Substitutions in a minibinder against a Parvularcula lipoprotein

The target is a putative lipoprotein from Parvularcula, or possibly one domain of it, with the sequence: MKFALIPMLVLSLALQEVPRSINWGALVPAGDEAASAGDPTEISHDTVGKQSGSDRPVRSLDGEYIRMPGFMLPLDYTEEGMVTAFLLVPYYGACIHVPPPPPNQIVFVKTEASPVRSKGLWDPVWVTGTLLVAPYDNDLGDAAYTLTLDKIEPYTED

The starting binder is: QKSASEEFLEQLFRMIEEAKSYADYFEKKVKEYEENGDEGGGEELEILKEIYEFFKALLKRYKKQLKKFLKKAKKQ

Modelled complex:
Amino acid sequence: MKFALIPMLVLSLALQEVPRSINWGALVPAGDEAASAGDPTEISHDTVGKQSGSDRPVRSLDGEYIRMPGFMLPLDYTEEGMVTAFLLVPYYGACIHVPPPPPNQIVFVKTEASPVRSKGLWDPVWVTGTLLVAPYDNDLGDAAYTLTLDKIEPYTED
Amino acid sequence: QKSASEEFLEQLFRMIEEAKSYADYFEKKVKEYEENGDEGGGEELEILKEIYEFFKALLKRYKKQLKKFLKKAKKQ
Repeated sequence: MKFALIPMLVLSLALQEVPRSINWGALVPAGDEAASAGDPTEISHDTVGKQSGSDRPVRSLDGEYIRMPGFMLPLDYTEEGMVTAFLLVPYYGACIHVPPPPPNQIVFVKTEASPVRSKGLWDPVWVTGTLLVAPYDNDLGDAAYTLTLDKIEPYTED
Repeated sequence: QKSASEEFLEQLFRMIEEAKSYADYFEKKVKEYEENGDEGGGEELEILKEIYEFFKALLKRYKKQLKKFLKKAKKQ
């Protein structure tokens, strides 16, 4: 008797991947300080302070499946007006207040596989996806992290 | 009711106006600092320039998107 075995179907378990919930502080290496958030509802014309924080990433986060809060700044769109790339920043008006966030407090989010809708600038959101320690240069400056978006939700506190 | 295209066009105009407002404000702050600034090579001037360049680049992106949208609308 012969006969080869039925091909073993190795199903990748559909393990529900539970995202690691992180905040903006987790993106700052130990020993560095996170950028201080100003009052996002207050605009100061008289104050220009030094930006705290750094461009150094937390390398152990590379490839992690995470969930984190932030504010969406749309960058690119489909022809139908769906967002295909955006910056995630730590607070409303981050880029108009002083100091602006350093590269390790900016996440470049790619949504080409799952385009999303935006209401404008500064949409508060939760993002879930795979985080990469991958500097991204563009005409808008540098981000120390890139995230491939899996899920986006309107911001609500957990 | 407005179509999804009309809603996006209105949103895009609002985002252009907002980005332009920020770019104009920080351009003015940079010019004021250059004319009346204190010590040379200040980190403050470089920070203001970075903010200006950011919103200038953002404005450019939104204007480019508007051109694409209008070009597509003309074709059908």

All structures and binding outcomes here are computational predictions, and none comes from an assay.

The sequence containing Glu44Tyr and Tyr62Lys is predicted to bind far more loosely than the starting binder, which remains the reference. The mutant cannot be placed reliably on the target. Glu44 has no steady contact, whereas Tyr62 hydrogen bonds to the backbone of target Pro74 and lies against target Tyr77 and Leu121. Putting a charge in this greasy patch is the likelier cause.

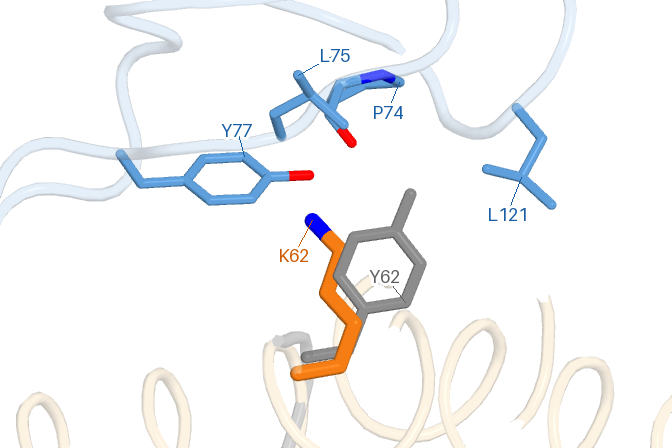
Tyr62Lys laid onto the earlier pose near target Pro74, Tyr77 and Leu121, with the old side chain gray, the new one orange and target residues blue. Throughout, dashed lines are the polar contacts of just the one model drawn; only those that persist from model to model count as bonds in the text.

The binder with Gln11Leu, Tyr25Phe, Glu46Lys and Lys68Arg is predicted to outbind the reference and replaces it. Leu11 gives up glutamine's hydrogen bond to the target Ser118 backbone but still rests against target Lys119, whose backbone now bonds to binder Arg14. Arg68 grazes target Tyr77, and positions 25 and 46 make no steady contact. No single substitution can take the credit.

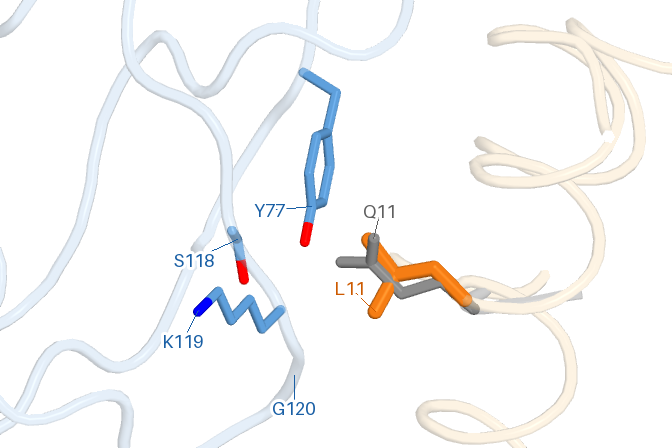
Gln11Leu beside target Ser118, Lys119 and Gly120.

The Leu11Lys, Leu48Asp form is modelled to grip the target far less tightly. Lys11 recovers the bond to target Ser118, but both it and binder Arg14 lose hold of target Lys119, perhaps through charge repulsion. Asp48 loses a faint touch on target Val98, and a charge in place of leucine could also unsettle the binder's own fold.

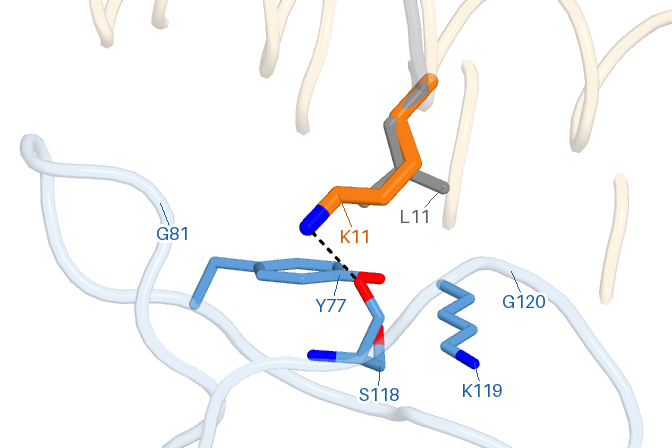
Leu11Lys near target Ser118 and Lys119.

Computed against the reference, Phe54Trp is negative for binding. Phe54 sits among target Leu73, Leu87, Cys95 and Leu140. Tryptophan adds a hydrogen bond to the Leu140 backbone but loses Leu87 and Cys95, suggesting that the larger ring seats less well among its present neighbours.

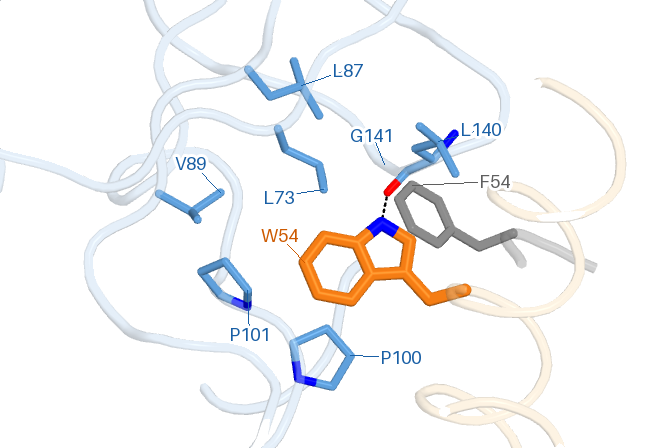
Phe54Trp among target Leu73, Leu87 and Leu140.

For Glu18Thr with Arg68Lys, the predicted effect is neutral, and the reference stays. Thr18 keeps the contact with target Leu121 but drops the hydrogen bond to target Trp122, and Lys68 no longer brushes target Tyr77. Either these interactions are worth little, or small shifts elsewhere compensate.

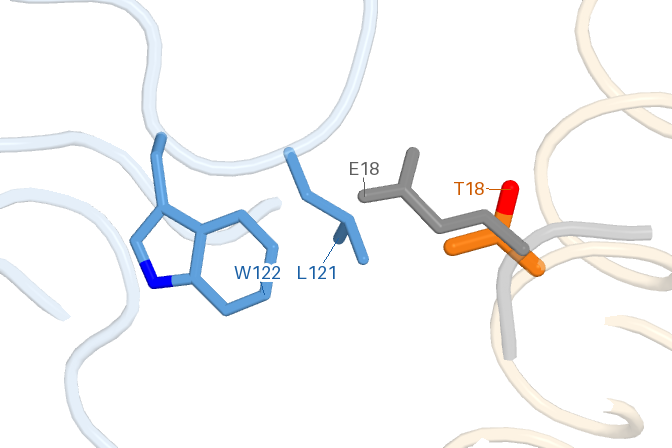
Glu18Thr beside target Leu121 and Trp122.

The sequence containing Leu58Gln is predicted to bind far more loosely, with no dependable pose. Leu58, on the binder's second helix, contacts target Leu73 and Leu140. Those side chains offer an amide no hydrogen bonds, so burying glutamine there is probably costly.

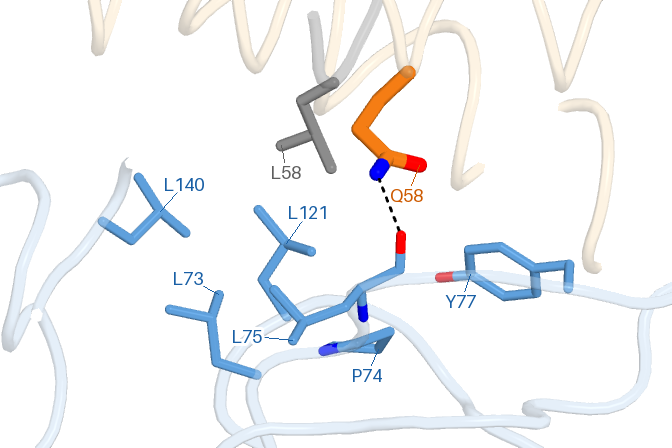
Leu58Gln near target Leu73 and Leu140.

The binder with Glu18Tyr, Ile51Ser, Arg68Phe and Lys72Glu falls far below the reference in predicted binding, and its placement is uncertain. Ile51 normally covers target Pro100, which serine would do poorly. Lys72 forms salt bridges with target Glu79 and Glu80, which a glutamate would repel. Either could be to blame, as could the two new rings.

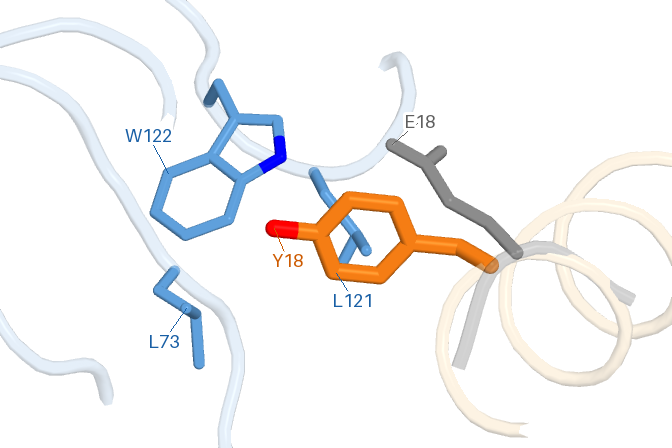
Glu18Tyr laid onto the earlier pose near target Leu121 and Trp122.

The form carrying Lys2Leu, Leu9Ile, Leu11Gln and Tyr22Ala is expected to grip far less tightly and finds no convincing pose. Positions 2 and 9 have no steady target contact, and glutamine at 11 is compatible with the starting complex. Suspicion therefore falls on removing the Tyr22 ring, which lies against target Ile96 and may also brace the binder's helices.

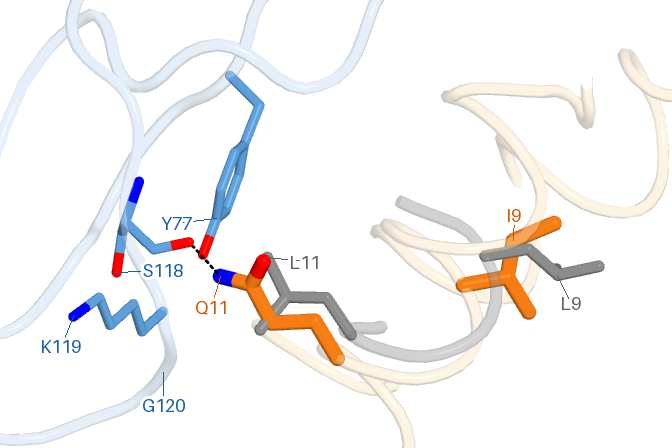
Leu11Gln and Leu9Ile, with target Tyr77, Ser118 and Lys119.

Computed against the reference, Glu18Met, Ile51Gln, Leu58Phe and Arg68His together are strongly negative for binding. With no trustworthy pose, we can only reason from the old contacts. Gln51 puts a polar group where isoleucine meets target Pro100, and Phe58 may crowd the space beside target Leu73 and Leu140.

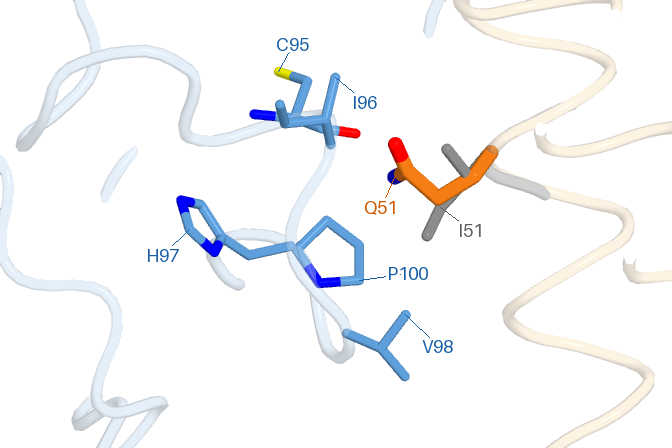
Ile51Gln laid onto the earlier pose near target Ile96 and Pro100.

For Leu58Met with Lys72Asn, the prediction is unfavorable. Met58 keeps target Leu140 but loses Leu73, while Asn72 trades salt bridges with target Glu79 and Glu80 for a hydrogen bond to Glu79. A poorer nonpolar fit and weaker charge pairing may both contribute.

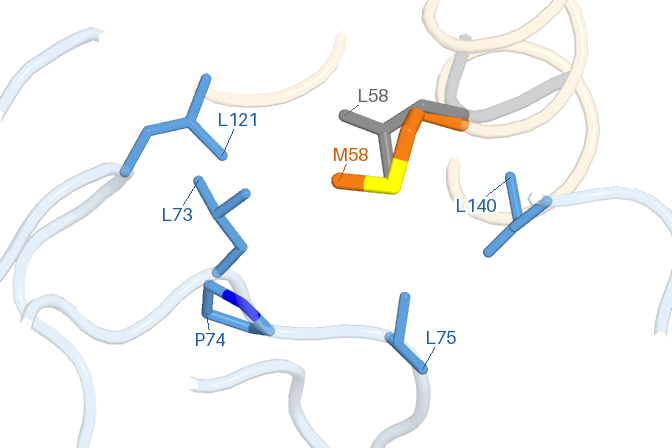
Leu58Met near target Leu73 and Leu140.

The sequence containing Ser5Leu is predicted to bind more tightly and becomes the reference. Ser5 makes no steady contact and Leu5 only skims target Glu79, which hardly explains the gain. Leucine favors a helix more than serine does, so it may steady the start of the first helix. Elsewhere, binder Arg61 and Tyr62 gain contact with target Leu75.

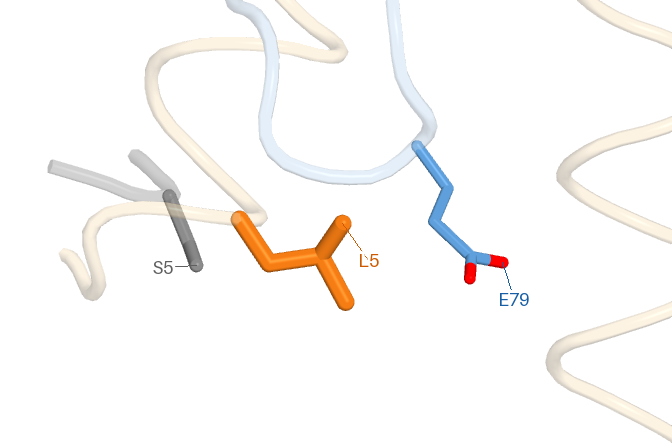
Ser5Leu near target Glu79.

The binder with Met15Lys and Gln65Leu is predicted to underperform the reference by a wide margin, and has no reliable pose. Met15 nestles among target Pro74, Tyr77, Gly120 and Leu121, an awkward place for a charge. Gln65 hydrogen bonds to target Asp76 and the backbone of Leu75 and Tyr77, which leucine cannot do. This mutant alone cannot separate the two effects.

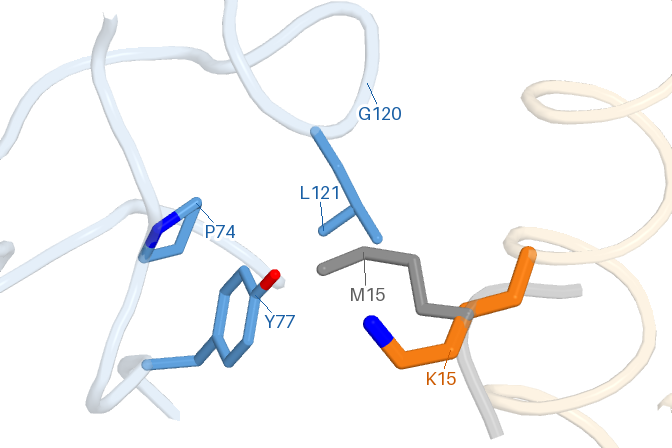
Met15Lys among target Pro74, Tyr77, Gly120 and Leu121.

The Phe55Asn form is modelled to grip far less tightly. Phe55 spans target Cys95, Ile96 and Trp122. Asparagine stays against Ile96 and bonds to its backbone, but abandons the other two. The hydrogen bond apparently cannot repay the lost nonpolar surface.

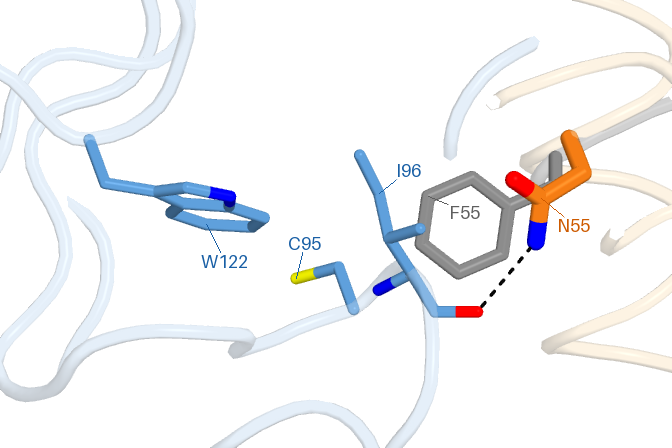
Phe55Asn near target Cys95, Ile96 and Trp122.

Computed against the reference, Glu27Asn, Phe54Trp, Phe55Met and Gln65Leu together are positive for binding, and all are carried forward. Trp54 again bonds to the target Leu140 backbone, but now also lies against target Pro100 and Pro101. Met55 keeps target Trp122 and reaches Gly93. Since tryptophan alone was unfavorable, the slimmer, flexible methionine may be making room for it, though that pairing is not isolated. Asn27 has no steady contact. Leu65 replaces hydrogen bonds with nonpolar contact to target Tyr77, and its acceptance here points to Met15Lys as the earlier liability.

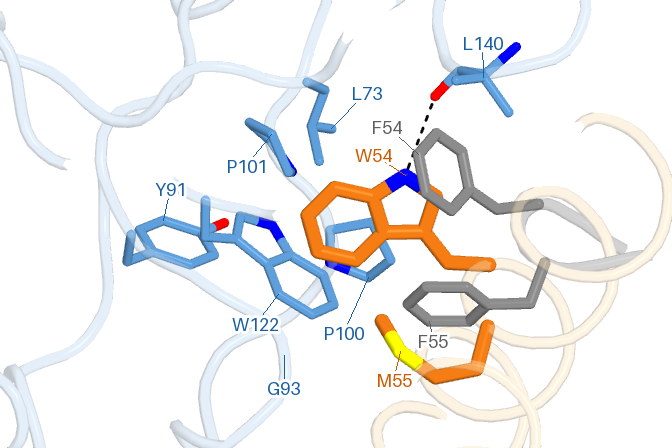
Phe54Trp and Phe55Met near target Pro100, Pro101, Trp122 and Leu140.

For Phe8Leu with Leu58Ile, the predicted effect is favorable, and this mutant becomes the reference. Both positions keep their partners: target Tyr77 and Gly81 for Leu8, and target Leu73, Trp122 and Leu140 for Ile58. Nearby, binder Leu11 gains Tyr77, and Trp54 exchanges Leu73 for Trp122. This looks like a refinement of shape, to which either substitution could contribute.

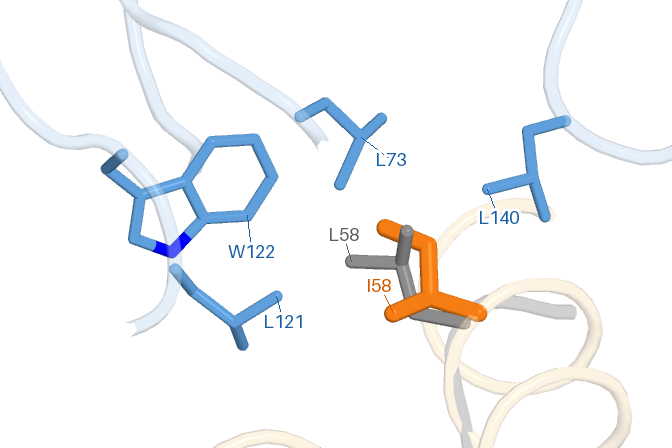
Leu58Ile among target Leu73, Trp122 and Leu140.

The sequence containing Arg61His is predicted to bind about as tightly, so Arg61 is retained. Histidine keeps the hydrogen bond to the target Leu75 backbone and the contact with Leu140, but loses the salt bridge to target Asp139. Binder Lys64 takes over that bridge, which may explain the tolerance.

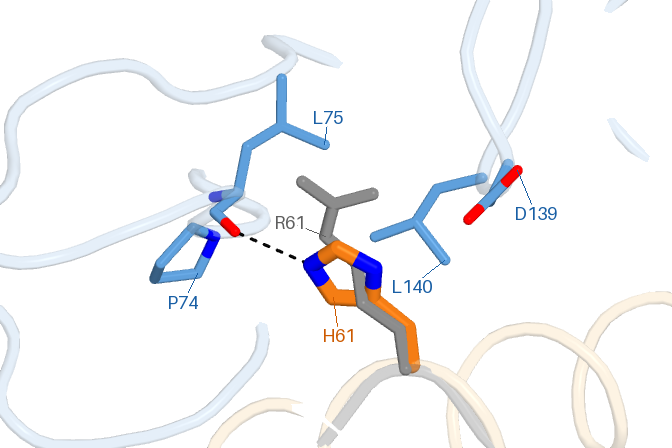
Arg61His near target Leu75, Asp139 and Leu140.

The binder with Ala4Pro, Leu11Gln, Glu17Ala and Glu50Ala roughly matches the reference in predicted binding and is not adopted. Gln11 swaps contact with target Tyr77 and Lys119 for hydrogen bonds to Ser118, seemingly a fair exchange. Pro4 and Ala50 still touch target Glu80 and Pro100, respectively, and position 17 has no steady contact.

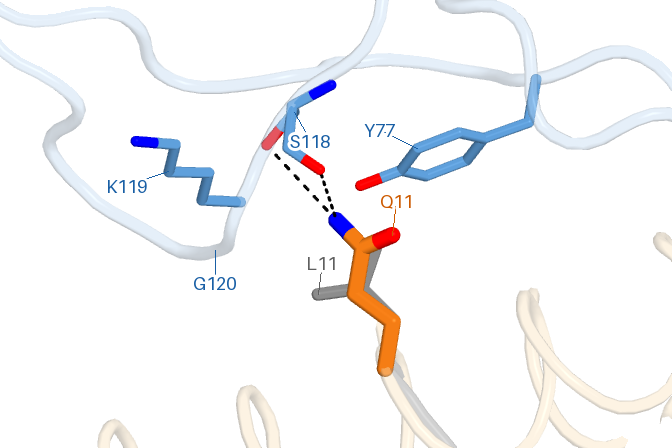
Leu11Gln near target Tyr77, Ser118 and Lys119.

The Lys46Arg form is predicted to grip far less tightly, and its pose is uncertain. Lys46 has no steady target contact and arginine preserves its charge, so the contacts do not explain this result.

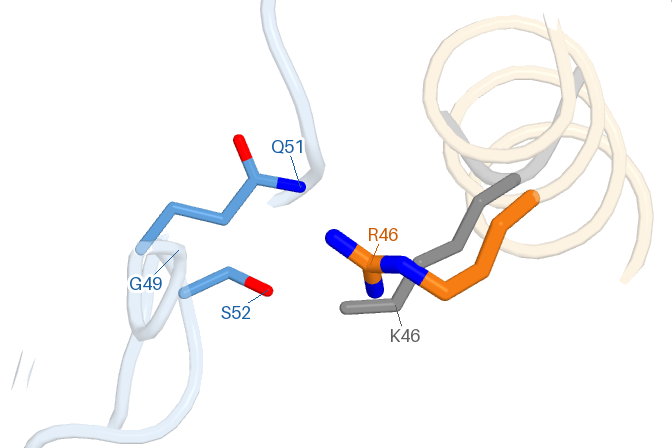
Lys46Arg laid onto the earlier pose, with target Gly49, Gln51 and Ser52.

Computed against the reference, Phe25Leu with Phe69Tyr is flat for binding, and neither is kept. Leu25 loses target Ile96. Tyr69 stays against target Thr78 and Glu79, and its contact with target Tyr77 becomes a backbone hydrogen bond. Gain and loss may cancel, or both may be minor.

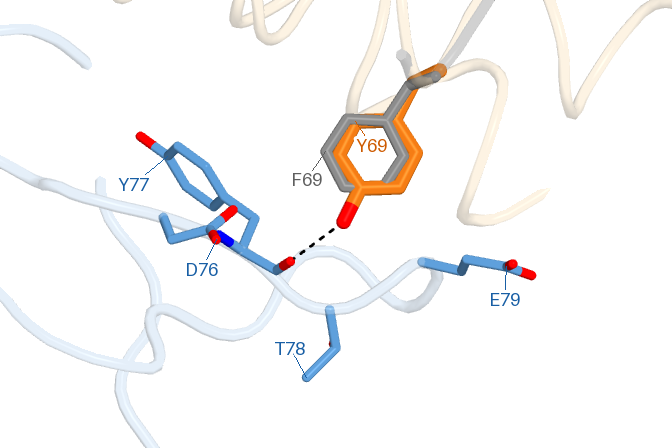
Phe69Tyr beside target Tyr77, Thr78 and Glu79.

The best design overall is the mutant that adds Phe8Leu and Leu58Ile, and it also carries Ser5Leu, Gln11Leu, Tyr25Phe, Glu27Asn, Glu46Lys, Phe54Trp, Phe55Met, Gln65Leu and Lys68Arg. Its interface is modelled with confidence, and its predicted binding is far better than at the start. Its sequence is: QKSALEELLELLFRMIEEAKSYADFFNKKVKEYEENGDEGGGEELKILKEIYEWMKAILKRYKKLLKRFLKKAKKQ

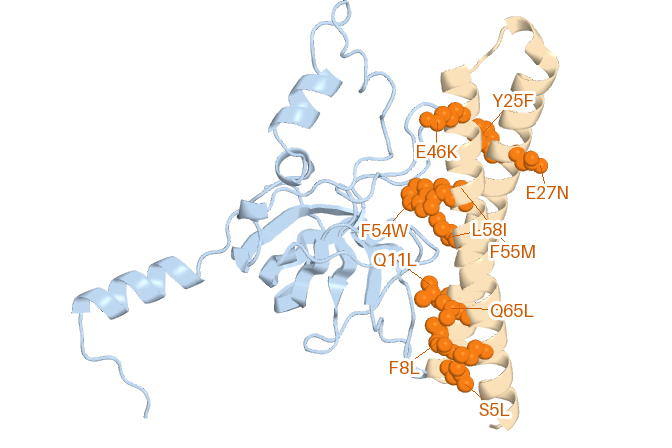
The whole final complex, with the target pale blue, the binder pale orange and side chains that differ from the start as orange spheres.

The predictions favor a nonpolar centre on the binder's second helix. Ile51 covers target Ile96 and Pro100, Trp54 meets target Pro100, Pro101 and Trp122 while bonding to the Leu140 backbone, and Met55 adjoins Trp122. Tryptophan at 54 is favored only in the company of other changes, Met55 among them. Position 58 does best with a branched aliphatic side chain against target Leu73, Trp122 and Leu140. Around target Pro74, Tyr77 and Leu121, the models favor binder Leu8, Met15, Tyr62 and Leu65, with leucine at 5 helping near the edge.

The rim is more forgiving in the predictions: binder position 11 accepts leucine or glutamine, 18 glutamate or threonine, and 61 arginine or histidine. Positive side chains at 61, 68 and 72 complement target Asp139, Asp76 and Glu79. The predictions argue against polar side chains at 55 and 58 and, unexplained, arginine at 46. Less certainly, because the substitutions came in groups, they disfavor lysine at 11, 15 or 62, aspartate at 48, polar residues at 51, and removing the Tyr22 ring or the Lys72 charge.